# Side-chain requirements of a nanobody against a Patescibacteria serine hydrolase

The surface covered by the nanobody consisted of loops and short stretches of helix, where charged and polar side chains lay among aliphatic and aromatic ones. It belonged to a serine hydrolase family protein from the Patescibacteria group. All structures and outcomes came from prediction and scoring of the interface, not from measurement.

Target sequence: MKKFDNIIILHGCPMSKETVLPKSKRWMNWLEKKLKAKGFNATAPDMPMPWAPKFNEWKKMIEKINISKNSMIVAHSCAGAFIVRWLLEEKKNIKKLILVAPAKIPERVGDARNDLYNFELPKNASYIADERVVFISNDFLHHLKSFEIYKKSLNPRVIRLENKVHFLYIWTKTNEFPELLKEVLK

Starting nanobody sequence: QVQLQESGGGLVQPGGSLRLSCAASGFKISENNMYWVRQAPEKGLEWVSTILWDDGETYYKDSVKGRFTVSRDNAKNTLYLQMNSLKPEDAAQYYCATPAGDGPGAFYRGQGTQVTVSS

A model of the two together, with the target as the first chain:
Amino acid sequence: MKKFDNIIILHGCPMSKETVLPKSKRWMNWLEKKLKAKGFNATAPDMPMPWAPKFNEWKKMIEKINISKNSMIVAHSCAGAFIVRWLLEEKKNIKKLILVAPAKIPERVGDARNDLYNFELPKNASYIADERVVFISNDFLHHLKSFEIYKKSLNPRVIRLENKVHFLYIWTKTNEFPELLKEVLK
Amino acid sequence: QVQLQESGGGLVQPGGSLRLSCAASGFKISENNMYWVRQAPEKGLEWVSTILWDDGETYYKDSVKGRFTVSRDNAKNTLYLQMNSLKPEDAAQYYCATPAGDGPGAFYRGQGTQVTVSS
Repeated sequence: MKKFDNIIILHGCPMSKETVLPKSKRWMNWLEKKLKAKGFNATAPDMPMPWAPKFNEWKKMIEKINISKNSMIVAHSCAGAFIVRWLLEEKKNIKKLILVAPAKIPERVGDARNDLYNFELPKNASYIADERVVFISNDFLHHLKSFEIYKKSLNPRVIRLENKVHFLYIWTKTNEFPELLKEVLK
Repeated sequence: QVQLQESGGGLVQPGGSLRLSCAASGFKISENNMYWVRQAPEKGLEWVSTILWDDGETYYKDSVKGRFTVSRDNAKNTLYLQMNSLKPEDAAQYYCATPAGDGPGAFYRGQGTQVTVSS
């Protein structure tokens, strides 16, 4: 029996269409490529209009993928809010959930990401996945506040890395994320 | 059109002070989180300080806490960084920034202003 039926890798939310980084500068696409080369059923889908995300449109996209109890999901930043909310509302449980610097706190008046953020985490949401992991680094403080929200509700295993900030190319100067690949292959 | 213009950098001796300014146009700094970041030669960008849009609460990298103070003047649409007790490791190009999102995008920033600390 395969350990995982599939691995779904969800990117975050740029501020505009014009600020979307090329796939060659995204660790999500690097991870997808590495996992496919190792024979895994890995997908890093392009989520619709991520600069103006709508929960229901992201839901439609994710529901085209056969997510099962034996799935792994890796989600960055705003996609962490999306997938946690989706698992809660659809009453689903997956095998492993990895959140990379998950976000829930808006950064500006009228932040379009509020469409994903507008839900309450229950006191204990650990049941949404058999295994829950959060990657965090020396990030901006509002992202660290978001991390505390997920930590309290999900009771995850926490992997702290140095100098990755929000795990974006501009900070790391690489599209590679070997520590995450190691965790995925565990 | 979002624009940020940093100024106030210069050469100081260790223990000295500088006040950086960041003039913003095309958006209101009162409605956005604002950041100071810095980059030393051949290093990546490093977060220094944050001021939150909603309550104006301020946060600092541990190594600058107590020495640096971020503030803003909403009427002038200008962000400031007061840097006291400067150390050689503070030498860098300093940028003010507002996030362009948390996905694969970047952030808006200006051209930066150079801070040099002679030892």

Numbering ran sequentially along each chain, without an antibody scheme. Every change was made in the binder's recognition loops, CDR1 to CDR3. The starting design could not be placed reliably on the target.

## 1. P104E

P104E, in CDR3, was favored by the calculation over the starting design and was retained. A defined pose emerged, in which Glu104 formed a salt bridge with target Lys25, rested against Leu21 and shared a backbone hydrogen bond with Thr19. Proline offers neither a charge nor a backbone NH, so both may have mattered.

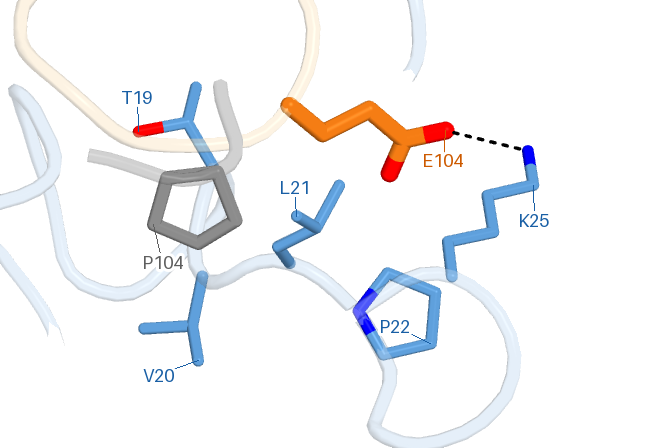
P104E (old side chain gray, new orange) with target Thr19, Val20, Leu21, Pro22 and Lys25 (blue), the old binder superimposed on the new pose. Only one of the repeated predictions is pictured each time, with dashes for its possible hydrogen bonds; the description keeps to bonds found in a majority of the models.

## 2. G105D

The neighboring change G105D brought a large predicted gain and was carried forward. Direct contacts explained little: glycine had grazed target Ile170, and aspartate only brushed Thr19. Binder Asp102, however, now lay against target His76, suggesting that replacing the flexible glycine helped shape CDR3.

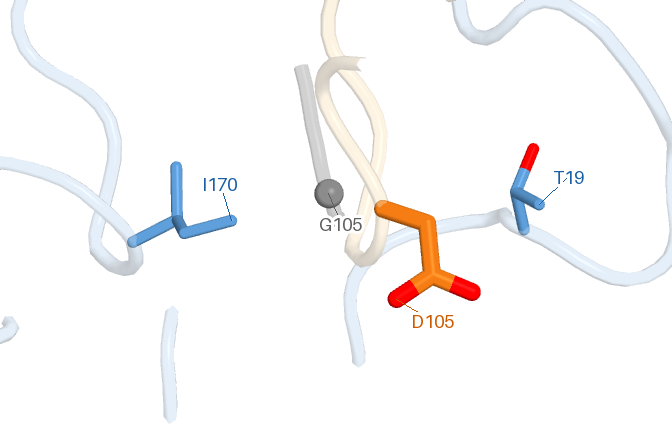
G105D with target Thr19 and Ile170.

## 3. N32Y

N32Y, in CDR1, was far inferior by the score to the best design so far. Asparagine had both touched and hydrogen-bonded to target Arg108, whereas tyrosine kept only the packing. Despite new contacts elsewhere, binder Tyr35 lost its hydrogen bond to target Glu107, and binder Trp47 left target Phe140 and Leu141. The bulky ring probably shifted the nanobody.

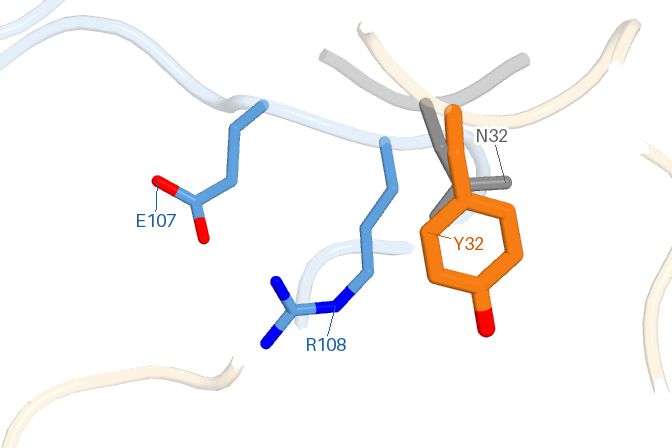
N32Y with target Glu107 and Arg108.

## 4. D102L

D102L, in CDR3, caused a large predicted loss. Aspartate had nestled among target Gly12, Cys13, His76 and Leu168, hydrogen-bonding to Ser77, His166 and the Cys13 backbone. With leucine, no reliable pose remained, presumably because a hydrocarbon side chain could not satisfy this polar site.

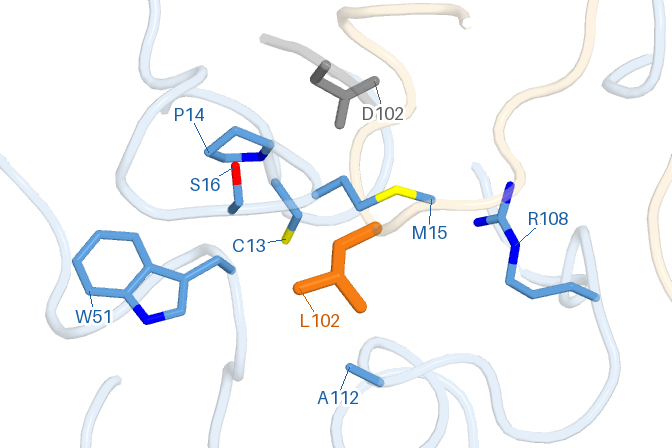
D102L superimposed on the earlier pose, with target Cys13, Pro14, Met15, Ser16, Trp51, Arg108 and Ala112.

## 5. Y59W, P99H and D102L

Combining Y59W in CDR2 with P99H and D102L in CDR3 was strongly disfavored. Tyr59 had rested on target Leu144, while Pro99 had touched target Glu107 and made a backbone hydrogen bond to Arg108. This candidate had no dependable placement. Losing the Asp102 network could have sufficed, leaving the other changes unjudged.

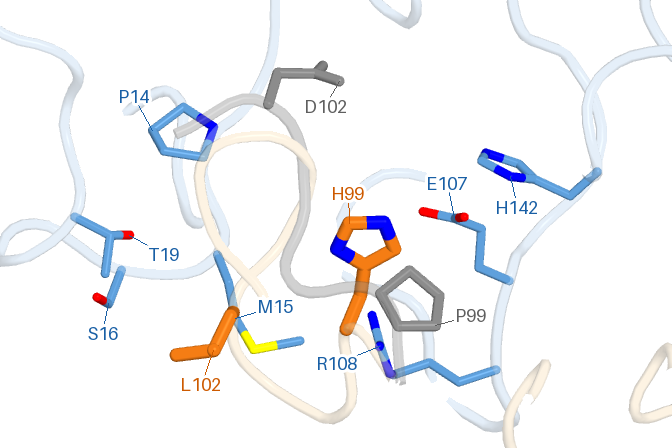
D102L and P99H superimposed on the earlier pose, with target Pro14, Met15, Ser16, Thr19, Glu107, Arg108 and His142.

## 6. N32Y, L52I and A106S

The candidate carrying N32Y, L52I and A106S, one change per loop, was far inferior by the score. Tyr32 again lacked the hydrogen bond to target Arg108, and Ile52 lost leucine's contact with target Lys145. Ser106, like alanine, merely skimmed target Leu168, Ile170 and Trp171. Binder Tyr35 and Trp53 also lost hydrogen bonds. N32Y was a plausible contributor, given its effect alone.

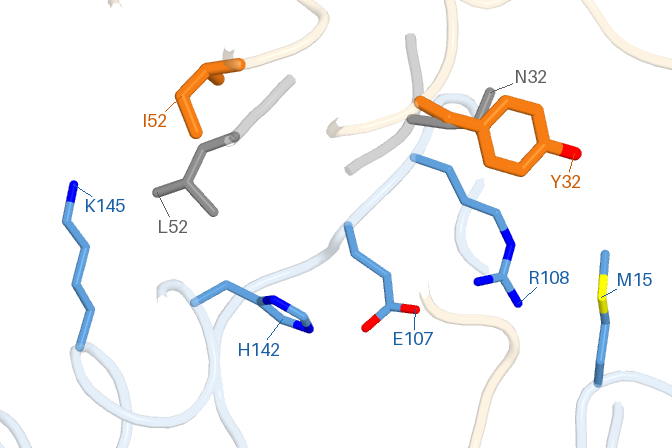
N32Y and L52I with target Met15, Glu107, Arg108, His142 and Lys145.

## 7. E104W

E104W, in CDR3, gave a predicted loss. Glutamate's links to target Thr19, Leu21, Pro22 and Lys25 gave way to a glancing contact with Leu168. Binder Asp102 left target His76, although it gained a salt bridge with Arg113. A large neutral ring apparently could not substitute for the charge pair with Lys25.

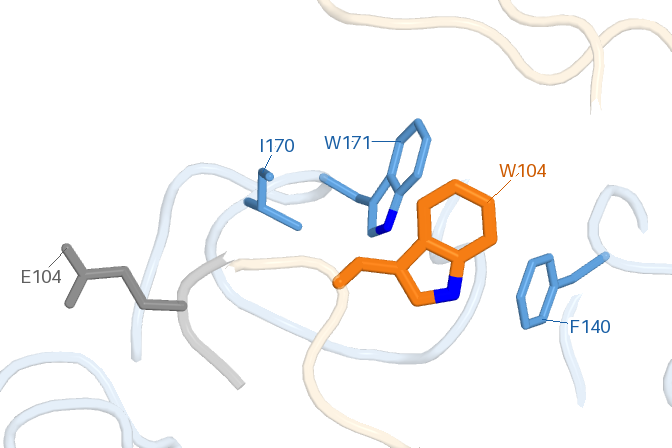
E104W with target Phe140, Ile170 and Trp171, the old binder superimposed on the new pose.

## 8. W53F, A106S and Y108G

W53F in CDR2, together with A106S and Y108G in CDR3, was superior by the score, and all three entered the best design so far. Phe53 gave up tryptophan's hydrogen bond to the target Pro106 backbone but lay along the whole stretch from Pro106 to Val109. Ser106 settled against target Thr19, and Gly108 shed tyrosine's marginal contact with target Met15. Binder Tyr35 and Pro99 lost hydrogen bonds to target His142 and Arg108, respectively. Better packing may have compensated, but no single change could be credited.

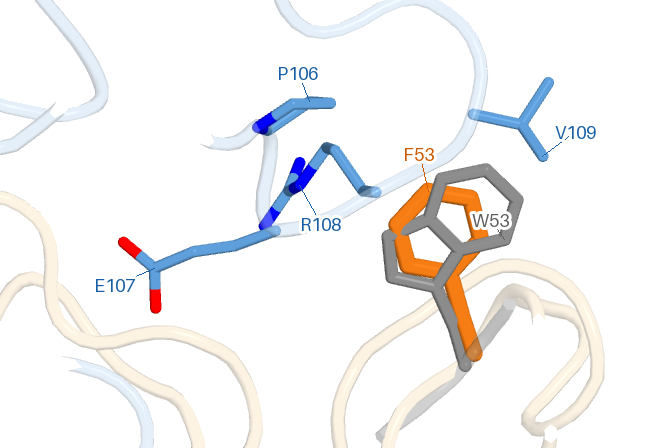
W53F with target Pro106, Glu107, Arg108 and Val109.

## 9. S106Q

S106Q, in CDR3, left the score essentially unchanged and was not adopted. The longer glutamine exchanged serine's contact with target Thr19 for packing against His166, Leu168 and Trp171, with a hydrogen bond to the last. The two arrangements seemed of similar value.

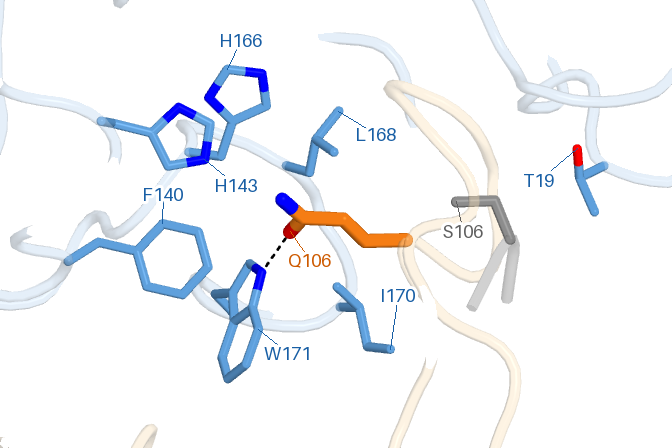
S106Q with target Thr19, Phe140, His143, His166, Leu168, Ile170 and Trp171.

## 10. F53I, E57A and P99I

F53I and E57A in CDR2, with P99I in CDR3, produced a large predicted loss. Of phenylalanine's partners, Ile53 retained only target Arg108. Ala57 could not keep glutamate's salt bridge with target Lys145, and binder Asp55 lost its own as well. Ile99 added contacts with target Phe140 and Arg108. Reduced aromatic coverage and charge pairing may have outweighed such additions, though the changes were not separated.

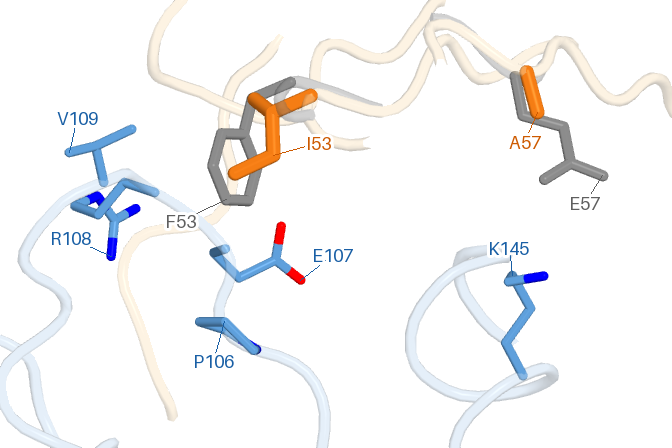
F53I and E57A with target Pro106, Glu107, Arg108, Val109 and Lys145.

## 11. N32Y

N32Y, now made in the design from candidate 8, was again strongly disfavored by the calculation. Both side chains lay against target Arg108, so the local contact gave no explanation. Further away, binder Leu52 and Asp55 left target Lys145, and framework Leu45 left target Ile170 while other contacts formed, again suggesting a displaced nanobody.

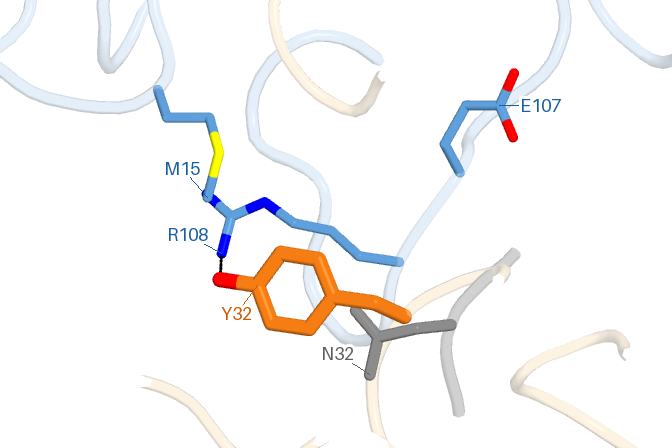
N32Y with target Met15, Glu107 and Arg108.

## 12. F107N

With F107N in CDR3, the candidate was far inferior by the score. Phenylalanine had covered target Ile170 and Trp171, whereas asparagine found no lasting partner. Binder Leu45, Leu52 and Asp55 also lost contacts. A small amide was probably a poor match for this hydrophobic patch.

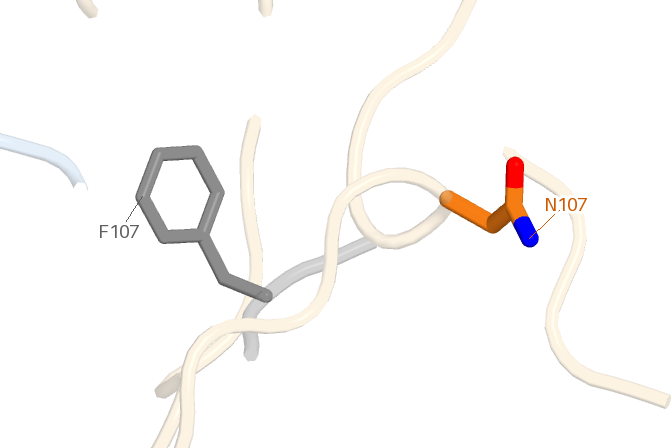
F107N, the old binder superimposed on the new pose, with no target residue near enough to draw.

## 13. N32Q, G101Y and D102I

N32Q in CDR1, with G101Y and D102I in CDR3, led to a large predicted loss. Gln32 stayed against target Arg108, and Tyr101 replaced glycine's faint contacts with packing on target Met15 and Thr19. Ile102 touched only target Leu168, forfeiting all of aspartate's hydrogen bonds. That loss was a likely cause, by analogy with D102L, but was not isolated.

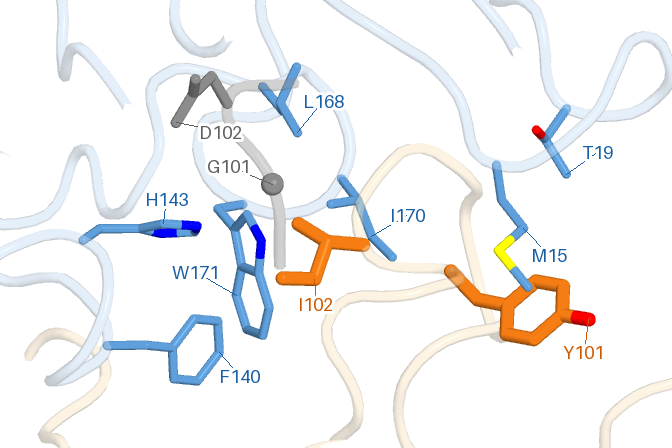
D102I and G101Y with target Met15, Thr19, Phe140, His143, Leu168, Ile170 and Trp171, the old binder superimposed on the new pose.

## 14. P99H

P99H alone was disfavored by the calculation. Where proline had simply rested on target Glu107, histidine hydrogen-bonded to it, touched Phe140 and bonded through its backbone to Arg108. These additions did not explain the result. Binder Ser106 left target Thr19, so proline's rigidity may have supported the shape of CDR3.

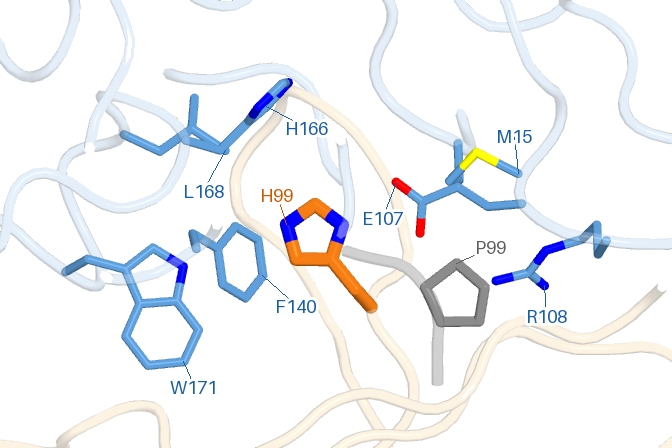
P99H with target Met15, Glu107, Arg108, Phe140, His166, Leu168 and Trp171.

## 15. D105G

The CDR3 reversion D105G was inferior by the score. Aspartate had only grazed target Ile170, while glycine made a backbone hydrogen bond with Thr19. Binder Asp102 gained contacts, but Glu104 lost both its bond to target Thr19 and its salt bridge with Lys25. This supported an indirect role for Asp105 in positioning its neighbors.

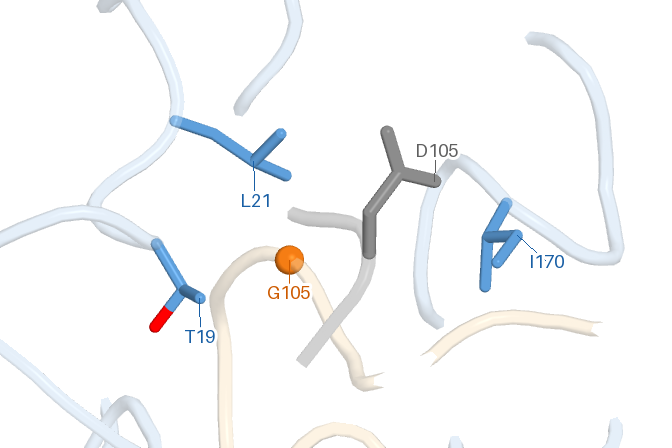
D105G with target Thr19, Leu21 and Ile170.

## 16. N32D

N32D, in CDR1, scored about level with the best design so far and was not kept. Aspartate preserved the packing against target Arg108 and added a salt bridge. Taken with the tyrosine results, this suggested that size mattered more here than charge.

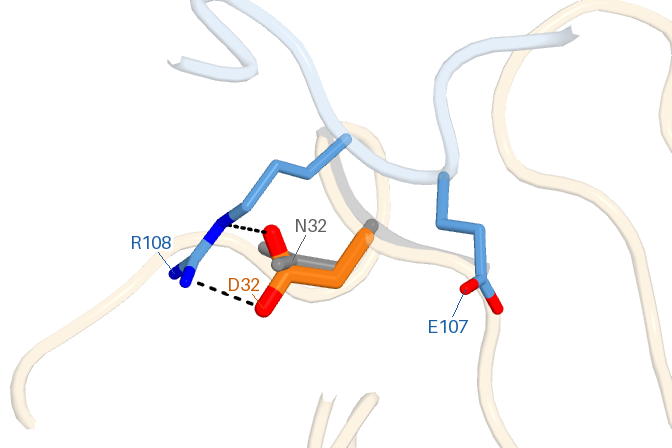
N32D with target Glu107 and Arg108.

## What the predictions favored

The best design overall was candidate 8, carrying W53F, P104E, G105D, A106S and Y108G. It was far superior to the start by the score, and its interface was predicted with confidence.

Final sequence: QVQLQESGGGLVQPGGSLRLSCAASGFKISENNMYWVRQAPEKGLEWVSTILFDDGETYYKDSVKGRFTVSRDNAKNTLYLQMNSLKPEDAAQYYCATPAGDGEDSFGRGQGTQVTVSS

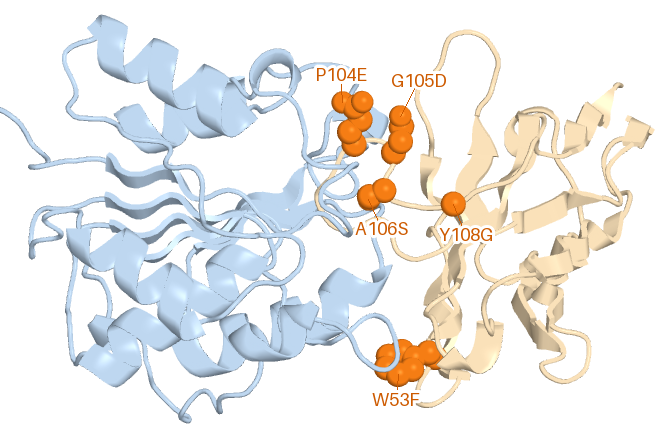
The final complex, with the target pale blue, the binder pale orange and side chains differing from the start as orange spheres.

In CDR3, the predictions favored an aspartate at 102 for the polar site formed by target Cys13, Ser77 and His166, a glutamate at 104 facing target Lys25, and a hydrophobic ring at 107 over target Ile170 and Trp171. Binder Pro99 and Asp105 were also preferred, probably for loop shape, while position 106 accepted serine or glutamine. In CDR1, a compact asparagine or aspartate at 32 suited target Arg108. Evidence for CDR2 came only from combined changes, but pointed to an aromatic residue at 53 along target Pro106 to Val109, with binder Leu52, Asp55 and Glu57 around target Lys145.

The predictions argued against aliphatic residues at binder position 102, bulky rings at 32 or 104, histidine at 99, glycine at 105 and a small polar residue at 107, even when such changes created new contacts.